# Fitting a nanobody to a helical face of YhbY

How does a binder grip a surface where greasy side chains lie among acids and amides? Covering hydrocarbon is generally favorable, but a polar group that loses its water needs a partner in return. That was the problem posed by the helices and adjoining loops of this site on YhbY, an RNA-binding ribosome assembly protein from Bacillota.

The target sequence: MTSKQRAKLRSLAMKTEPIYQIGKGGVSAAMLEGLSAALEKRELIKITVLRTCEQKASQIIEALARQLNAEPVTAVGNKIVLYRRSANENIEHIEF

The starting nanobody: QVQLQESGGGLVQPGGSLRLSCAASGFTFSLLGMNWVRQAPGEGREWVSSITHIGGRKYYADSVKGRFTIARDNVKNTLYLLMDSLKSDDTAVYYCARQTTLLGSDPDENFSWGQGTQVTVSS

Backbone model:
């Protein structure tokens, strides 16, 4: 992914509402499935890491990116953002 | 409930080939990456190969690269491992695994395993 593409994703992320929260239980198998479904639908998702979560946002974004085959876009404060191009041909894809 | 059932193991001579299959149910197969893991007698589990949710990327341990091929069929909810040029060091029980923890400390939440299928490579 180029610097220009990443900058576009970060710009879109500023306008993106968080859709998931990660709390005391961390990241479960059921949550991974839900996040993968959200990536197929939206391609760019924002996640809030609650203060009750024992793992740091930087560790969580790296683990999620590997497990979901997604790009780690940003981890600032308690927010993380992931991108993955959807295999669903019927959605409006993010264009670069 | 999640179910993973491996098959296709057996006894082969060195240089032989096998195709392992893993039937998956109880989750949306096409949303998650899948893994093959093996365990030789008296040893810990060793990661063998991984494949992304739609098969766009495939990863292999150095010990099997060039000899093993991972594949998936998201219509049949089936994971495959095609093993060629088998060596005695490949003797192990092979497990299909839905996800592995990279940072996890809770084994009940971070993976599910099948029963395994025995592969024996004997001269």
């Amino acid at each position: 992914m180029t610097s220009k593409q990443r900058a576009k994703l970060r710009s879109l992320a500023m306008k993106t509402e968080p859709i998931y929260q990660i709390g005391k239980g961390g990241v479960s198998a059921a949550m991974l499935e839900g996040l993968s479904a959200a990536l197929e639908k939206r391609e760019l998702i924002k996640i809030t890491v609650l203060r009750t979560c024992e793992q740091k946002a930087s560790q969580i974004i790296e683990a999620l990116a590997r497990q979901l085959n997604a790009e780690p876009v940003t981890a600032v404060g308690n927010k993380i953002v992931l991108y993955r191009r959807s295999a669903n041909e019927n959605i409006e894809h993010i264009e670069f | 409930q999640v179910q993973l059932q491996e098959s296709g193991g057996g006894l082969v001579q060195p240089g032989g080939s096998l195709r392992l299959s893993c039937a998956a149910s109880g989750f949306t197969f096409s949303l998650l990456g899948m893994n093959w893991v093996r365990q030789a007698p008296g040893e810990g589990r060793e990661w063998v190969s991984s494949i992304t949710h739609i098969g766009g990327r495939k990863y292999y341990a150095d010990s099997v690269k060039g000899r093993f091929t991972i594949a998936r069929d998201n219509v049949k909810n089936t994971l495959y491992l095609l093993m060629d040029s088998l060596k005695s060091d490949d003797t192990a029980v092979y497990y299909c695994a839905r996800q592995t923890t990279l940072l996890g400390s809770d084994p009940d939440e971070n993976f599910s395993w099948g029963q395994g299928t025995q592969v024996t490579v004997s001269s």

Numbering ran sequentially along each chain, with no antibody scheme. Each step made one or more swaps in the current lead, the best design up to that point. All structures and binding changes here were computed predictions, not laboratory observations.

## 1. Thr100Val

We began in the binder's CDR3 loop, where Thr100, which grazed target Gln67, became valine. Against the starting design, this swap likely won on binding, and it was kept. Val100 rested on target Ala29, and binder Leu103 gained contact with target Gln55. Trading a hydroxyl for a methyl probably suited the nonpolar alanine.

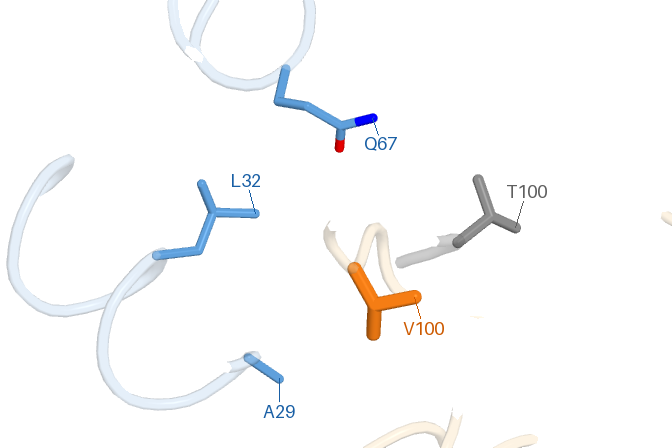
Thr100Val with the old binder laid onto the new pose: old side chain gray, new one orange, and target Ala29, Leu32 and Gln67 blue. Each close-up shows one of several predicted models, with close polar atoms joined by dashes; the text counts only contacts that most of the models share.

## 2. Asn110Tyr

Further along CDR3, Asn110 had no lasting target contact. The binder with tyrosine there was predicted to be a far weaker hit than the current lead, and was set aside. It could not be placed reliably on the target, so contacts offered no explanation.

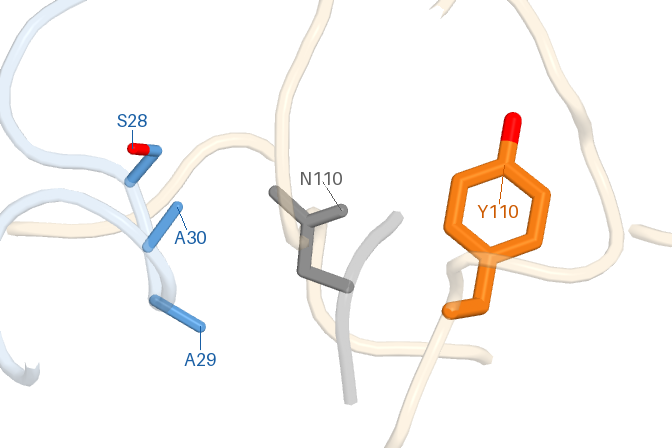
Asn110Tyr, with target Ser28, Ala29 and Ala30.

## 3. Gly33Pro

In CDR1, Gly33 also lacked a steady partner on the target. The model estimated that swapping it for proline boosted binding, and this variant took the lead.

Pro33 lay against target Gln67. Elsewhere, binder Thr28 settled against target Glu33, binder Leu103 reached target Gln59, and binder Leu102 formed a backbone-to-backbone hydrogen bond with target Val27. Proline restricts a backbone that glycine leaves flexible, so it may have steadied the loop while adding surface.

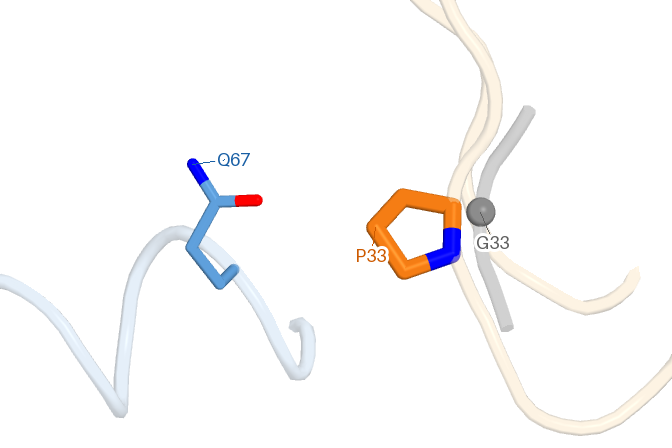
Gly33Pro, with target Gln67.

## 4. Gly56Asp

Next, CDR2's Gly56, which made no consistent target contact, became aspartate. With this swap in place, the binder was expected to bind better, and the change was carried forward. Asp56 hydrogen-bonded to target Asn69, although binder Leu31 lost its packing against target Glu33. A carboxylate is a good acceptor for an amide's hydrogens, which plausibly explained the gain.

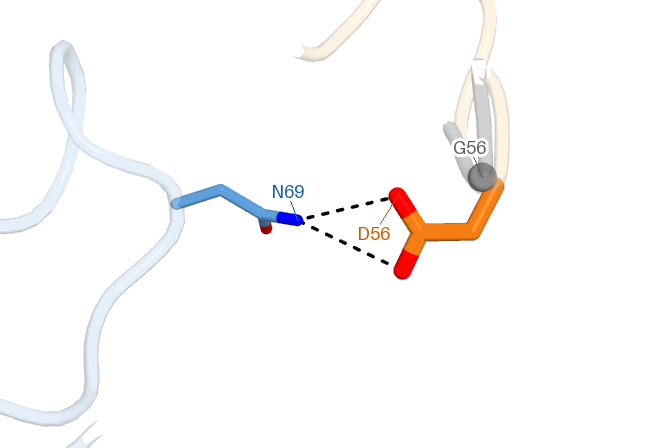
Gly56Asp, with target Asn69.

## 5. Leu31Thr

Leu31 in CDR1 leaned on target Ser36 and Ala37, and its backbone hydrogen-bonded to that serine. Against the current lead, a threonine here lost heavily on predicted binding, so leucine stayed. No dependable pose emerged. Threonine, shorter and more polar, may have been unable to cover this stretch of helix.

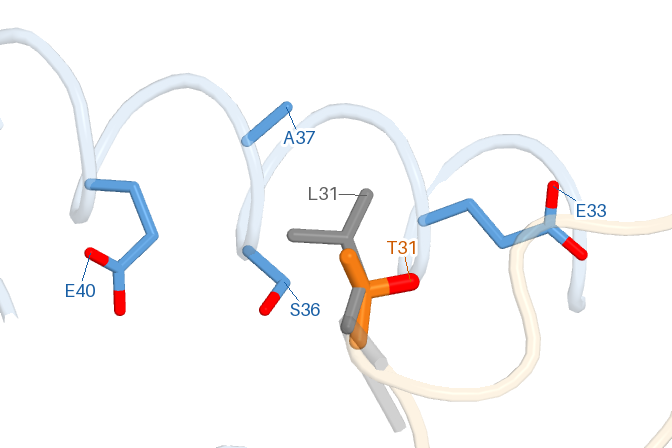
Leu31Thr, with target Glu33, Ser36, Ala37 and Glu40.

## 6. Leu32Tyr and Leu102Lys

This step changed two binder leucines. Leu32 in CDR1 touched the target's own Leu32, while Leu102 in CDR3 nestled among target Val27, Ala63, Leu64 and Gln67, with its backbone bonded to Val27.

The double variant was modelled as a much weaker hit than the current lead and was dropped, with no trustworthy pose. Putting lysine's charge among largely nonpolar neighbors could have been costly, as could tyrosine's bulk, but the effects could not be separated.

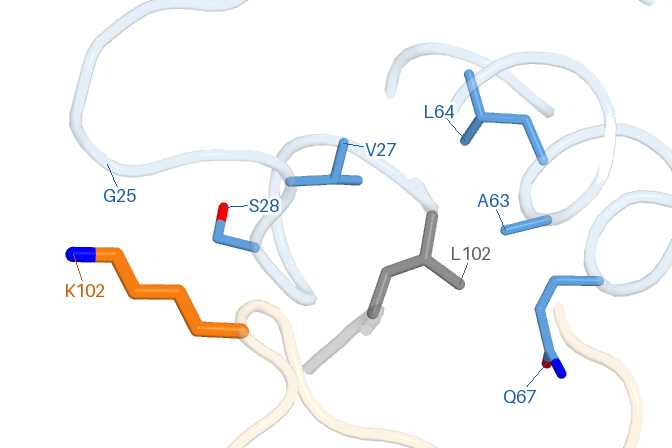
Leu102Lys, with the variant laid onto the earlier design's pose beside target Val27, Ala63, Leu64 and Gln67.

## 7. Ile54Asn and Leu103Phe

Ile54 in CDR2 only brushed target Ala87, whereas Leu103 in CDR3 lay across target Gln55, Gln59, Ile60 and Ala63. By the model's estimate, swapping them for asparagine and phenylalanine strengthened binding, and both swaps entered the current lead.

Asn54 skimmed target Asn69, Phe103 pressed against target Gln55, Ile60 and Ala63, and binder Leu32 added contact with target Glu33. The broad ring may have covered that patch better, though neither swap was tested alone.

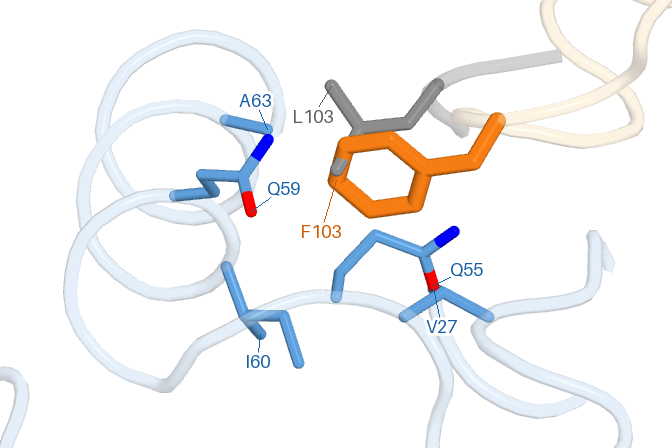
Leu103Phe, with target Val27, Gln55, Gln59, Ile60 and Ala63.

## 8. Leu31Gln and Leu102Thr

Binder Leu31 still sat on target Ser36 and Ala37, and binder Leu102 now touched target Val27, Leu32, Ala63 and Gln67. With glutamine and threonine in their respective places, the binder was expected to bind far worse, and the current lead stood. Its placement was too uncertain to read contacts. Both swaps put polar groups where hydrocarbon had packed, and either might have done the damage.

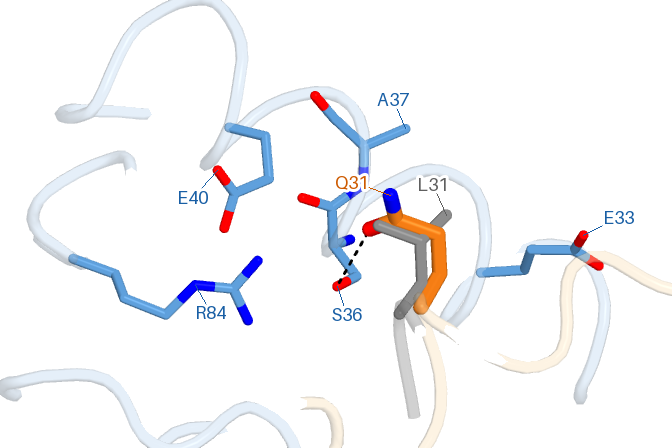
Leu31Gln, with target Glu33, Ser36, Ala37, Glu40 and Arg84.

## 9. Leu31Thr and Pro33Leu

Both swaps fell in CDR1, where Leu31 covered target Ser36 and Ala37 and Pro33 met target Gln67. Against the current lead, the pair lost by a wide margin on computed binding and was discarded.

Thr31 kept the backbone hydrogen bond to target Ser36 but not leucine's packing, while Leu33 still met target Gln67. Binder Thr28 lost its backbone bond and packing with target Glu33, and binder Val100 came off target Ala29. A new hydrogen bond from binder Asn54 to target Asn69, and packing of binder Tyr59 on target Arg66, apparently did not compensate. Given step 5, the threonine might have accounted for the loss by itself.

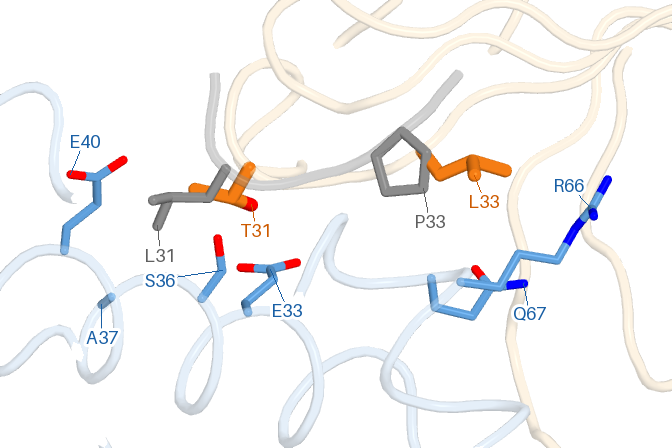
Leu31Thr and Pro33Leu, with target Glu33, Ser36, Ala37, Arg66 and Gln67.

## 10. Leu31Lys and Asn54Arg

Here positive charges replaced binder Leu31, on target Ser36 and Ala37, and binder Asn54, at the fringe of target Asn69. The result was a far weaker predicted hit than the current lead, without a credible pose, and neither swap was kept. Lost leucine packing was again a plausible cause, despite nearby target glutamates that might have welcomed lysine. The arginine's share remained unknown.

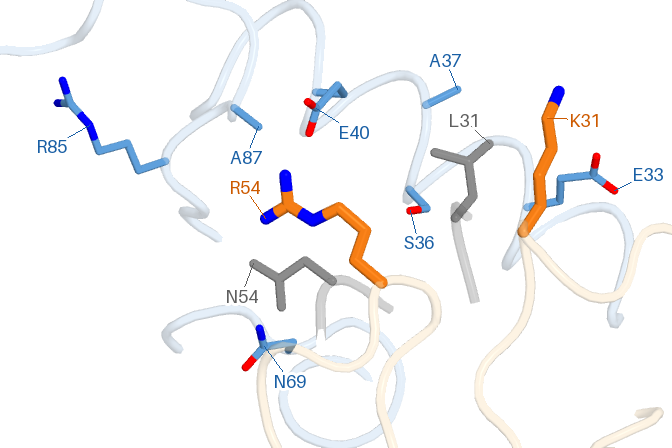
Leu31Lys and Asn54Arg, with target Glu33, Ser36, Ala37, Glu40, Asn69 and Arg85.

## 11. His53Ala

His53 in CDR2 rested against target Asn69 and Arg84. The model estimated that trimming it to alanine sharply diminished binding, so histidine remained. The complex could not be modelled with confidence, but a lone methyl presumably fell short of the surface that the polar ring had reached.

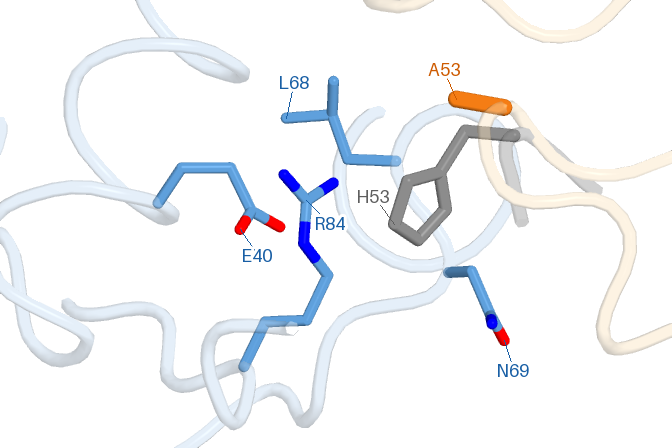
His53Ala, with target Glu40, Leu68, Asn69 and Arg84.

## 12. Phe103Thr

Back in CDR3, Phe103 covered target Gln55, Ile60 and Ala63. With threonine in its place, the binder was predicted to bind worse, and the ring was retained. Thr103 touched target Gly26 instead of that patch. This suggested that spanning the patch took a large nonpolar side chain, such as leucine or phenylalanine.

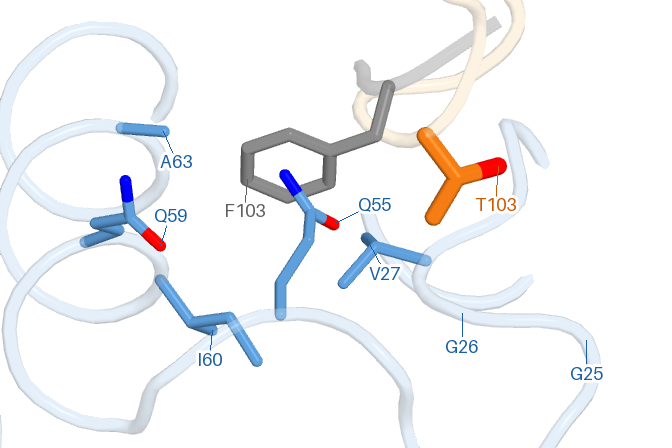
Phe103Thr, with target Gly26, Gln55, Ile60 and Ala63.

## 13. Thr101Leu

Thr101 in CDR3 made only glancing contact with target Val27. Against the current lead, leucine here likely tied on binding, and it was not adopted. Leu101 merely brushed target Gly25, Val27 and Ser28, so the extra hydrocarbon probably buried too little to matter.

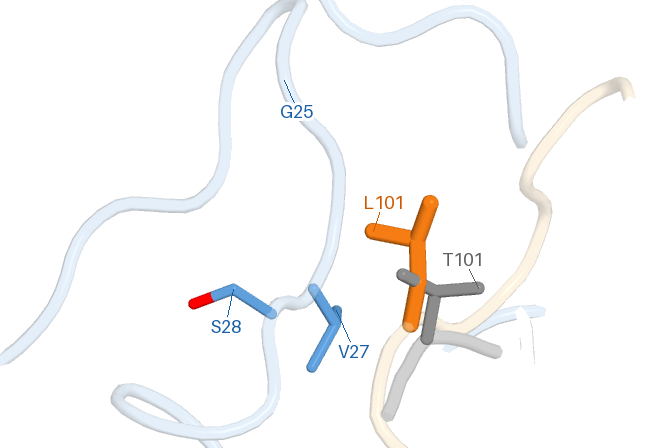
Thr101Leu, with target Gly25, Val27 and Ser28.

## 14. Thr52Phe

Thr52 in CDR2 sat against target Asn69. The binder with phenylalanine there was computed to be a much weaker hit than the current lead, so threonine stayed. Phe52 still touched the same asparagine, and the contacts did not explain the loss. One possibility was that the ring was too bulky for this polar corner.

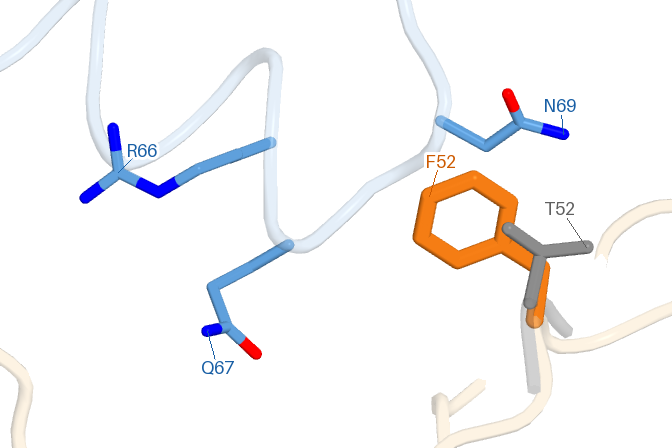
Thr52Phe, with target Arg66, Gln67 and Asn69.

## 15. Gln99Leu

Gln99 in CDR3 lay against target Leu32 and Gln67 and hydrogen-bonded to the latter. The model estimated that a swap to leucine left binding about the same, and the current lead held. Leu99 kept the packing without the hydrogen bond. Perhaps the easier burial of a nonpolar side chain offset the missing bond.

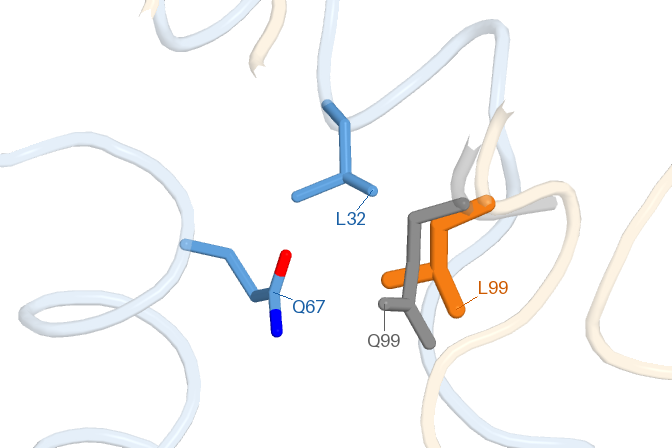
Gln99Leu, with target Leu32 and Gln67.

## 16. Leu102Glu

Binder Leu102 sat among target Val27, Leu32, Ala63 and Gln67, its backbone paired with that of the valine. With glutamate in place, the binder was expected to bind worse, and the swap was rejected.

Glu102 still touched target Ala63 and formed a salt bridge with target Arg66, but the other packing and the backbone bond disappeared. Binder Gln99 also lost its contact with target Leu32 and its hydrogen bond to target Gln67. The charge pair seemingly could not repay the loss of a well-seated leucine.

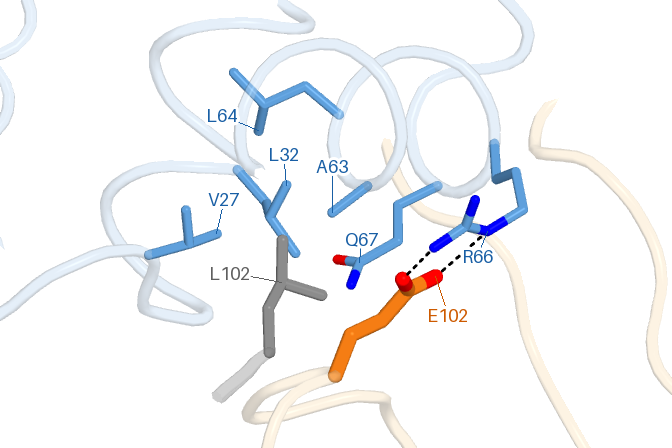
Leu102Glu, with target Val27, Leu32, Ala63, Arg66 and Gln67.

## 17. Arg98Asn

Arg98, at the base of CDR3, scarcely reached target Ala29. Against the current lead, asparagine there lost badly on predicted binding, and arginine stayed. No reliable pose resulted, and so faint a contact did not explain the drop. The arginine may instead have supported the loop's shape.

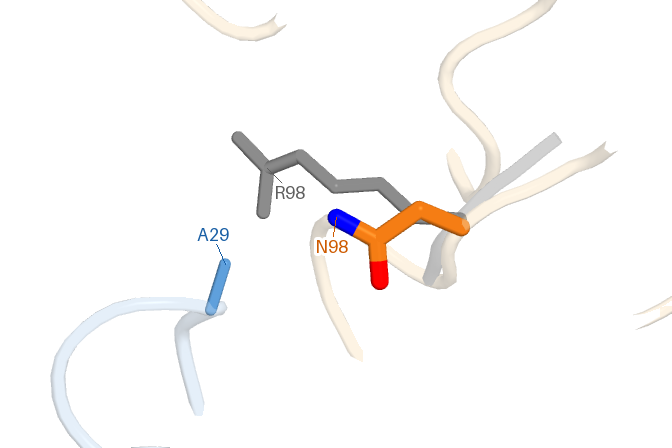
Arg98Asn, with target Ala29.

## What the predictions favored

The best design overall came from step 7 and carried Gly33Pro, Ile54Asn, Gly56Asp, Thr100Val and Leu103Phe. It was predicted to bind far better than the start, with a confidently modelled interface.

Its sequence: QVQLQESGGGLVQPGGSLRLSCAASGFTFSLLPMNWVRQAPGEGREWVSSITHNGDRKYYADSVKGRFTIARDNVKNTLYLLMDSLKSDDTAVYYCARQVTLFGSDPDENFSWGQGTQVTVSS

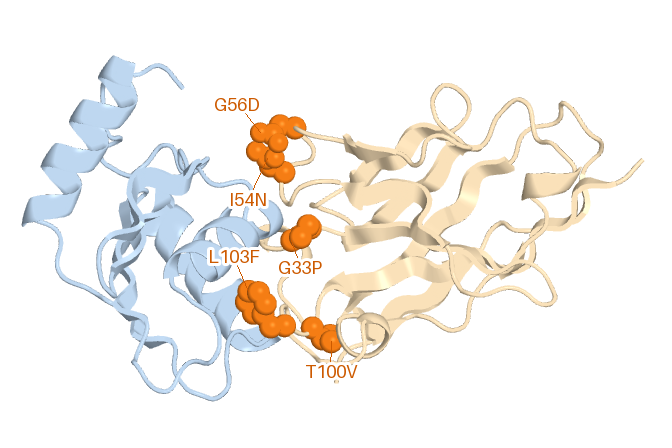
The whole final complex, with the target pale blue, the binder pale orange and side chains that differ from the start as orange spheres.

So what did this target want? In the binder's CDR3, the predictions favored nonpolar side chains: a compact Val100 on target Ala29, Leu102 between target Val27 and Ala63, and a large residue such as Phe103 over target Ile60. Backbone hydrogen bonds to target Ala29 and Val27 accompanied that packing. In CDR1, they favored Leu31 on target Ser36 and Ala37 and a rigid Pro33 on target Gln67, with binder Thr28 and Leu32 meeting target Glu33.

Around target Asn69, the preference turned polar, with a small Thr52, the ring of His53 and a hydrogen-bond acceptor at Asp56, all from CDR2. Binder positions 99 and 101 tolerated leucine without benefiting from it.

The predictions argued against polar or charged replacements at binder positions 31 and 102, a small polar residue at 103, a bulky ring at 52 and truncation at 53. They also favored keeping binder Arg98 and Asn110, where the swaps tried were very costly even though those residues had little or no contact with the target.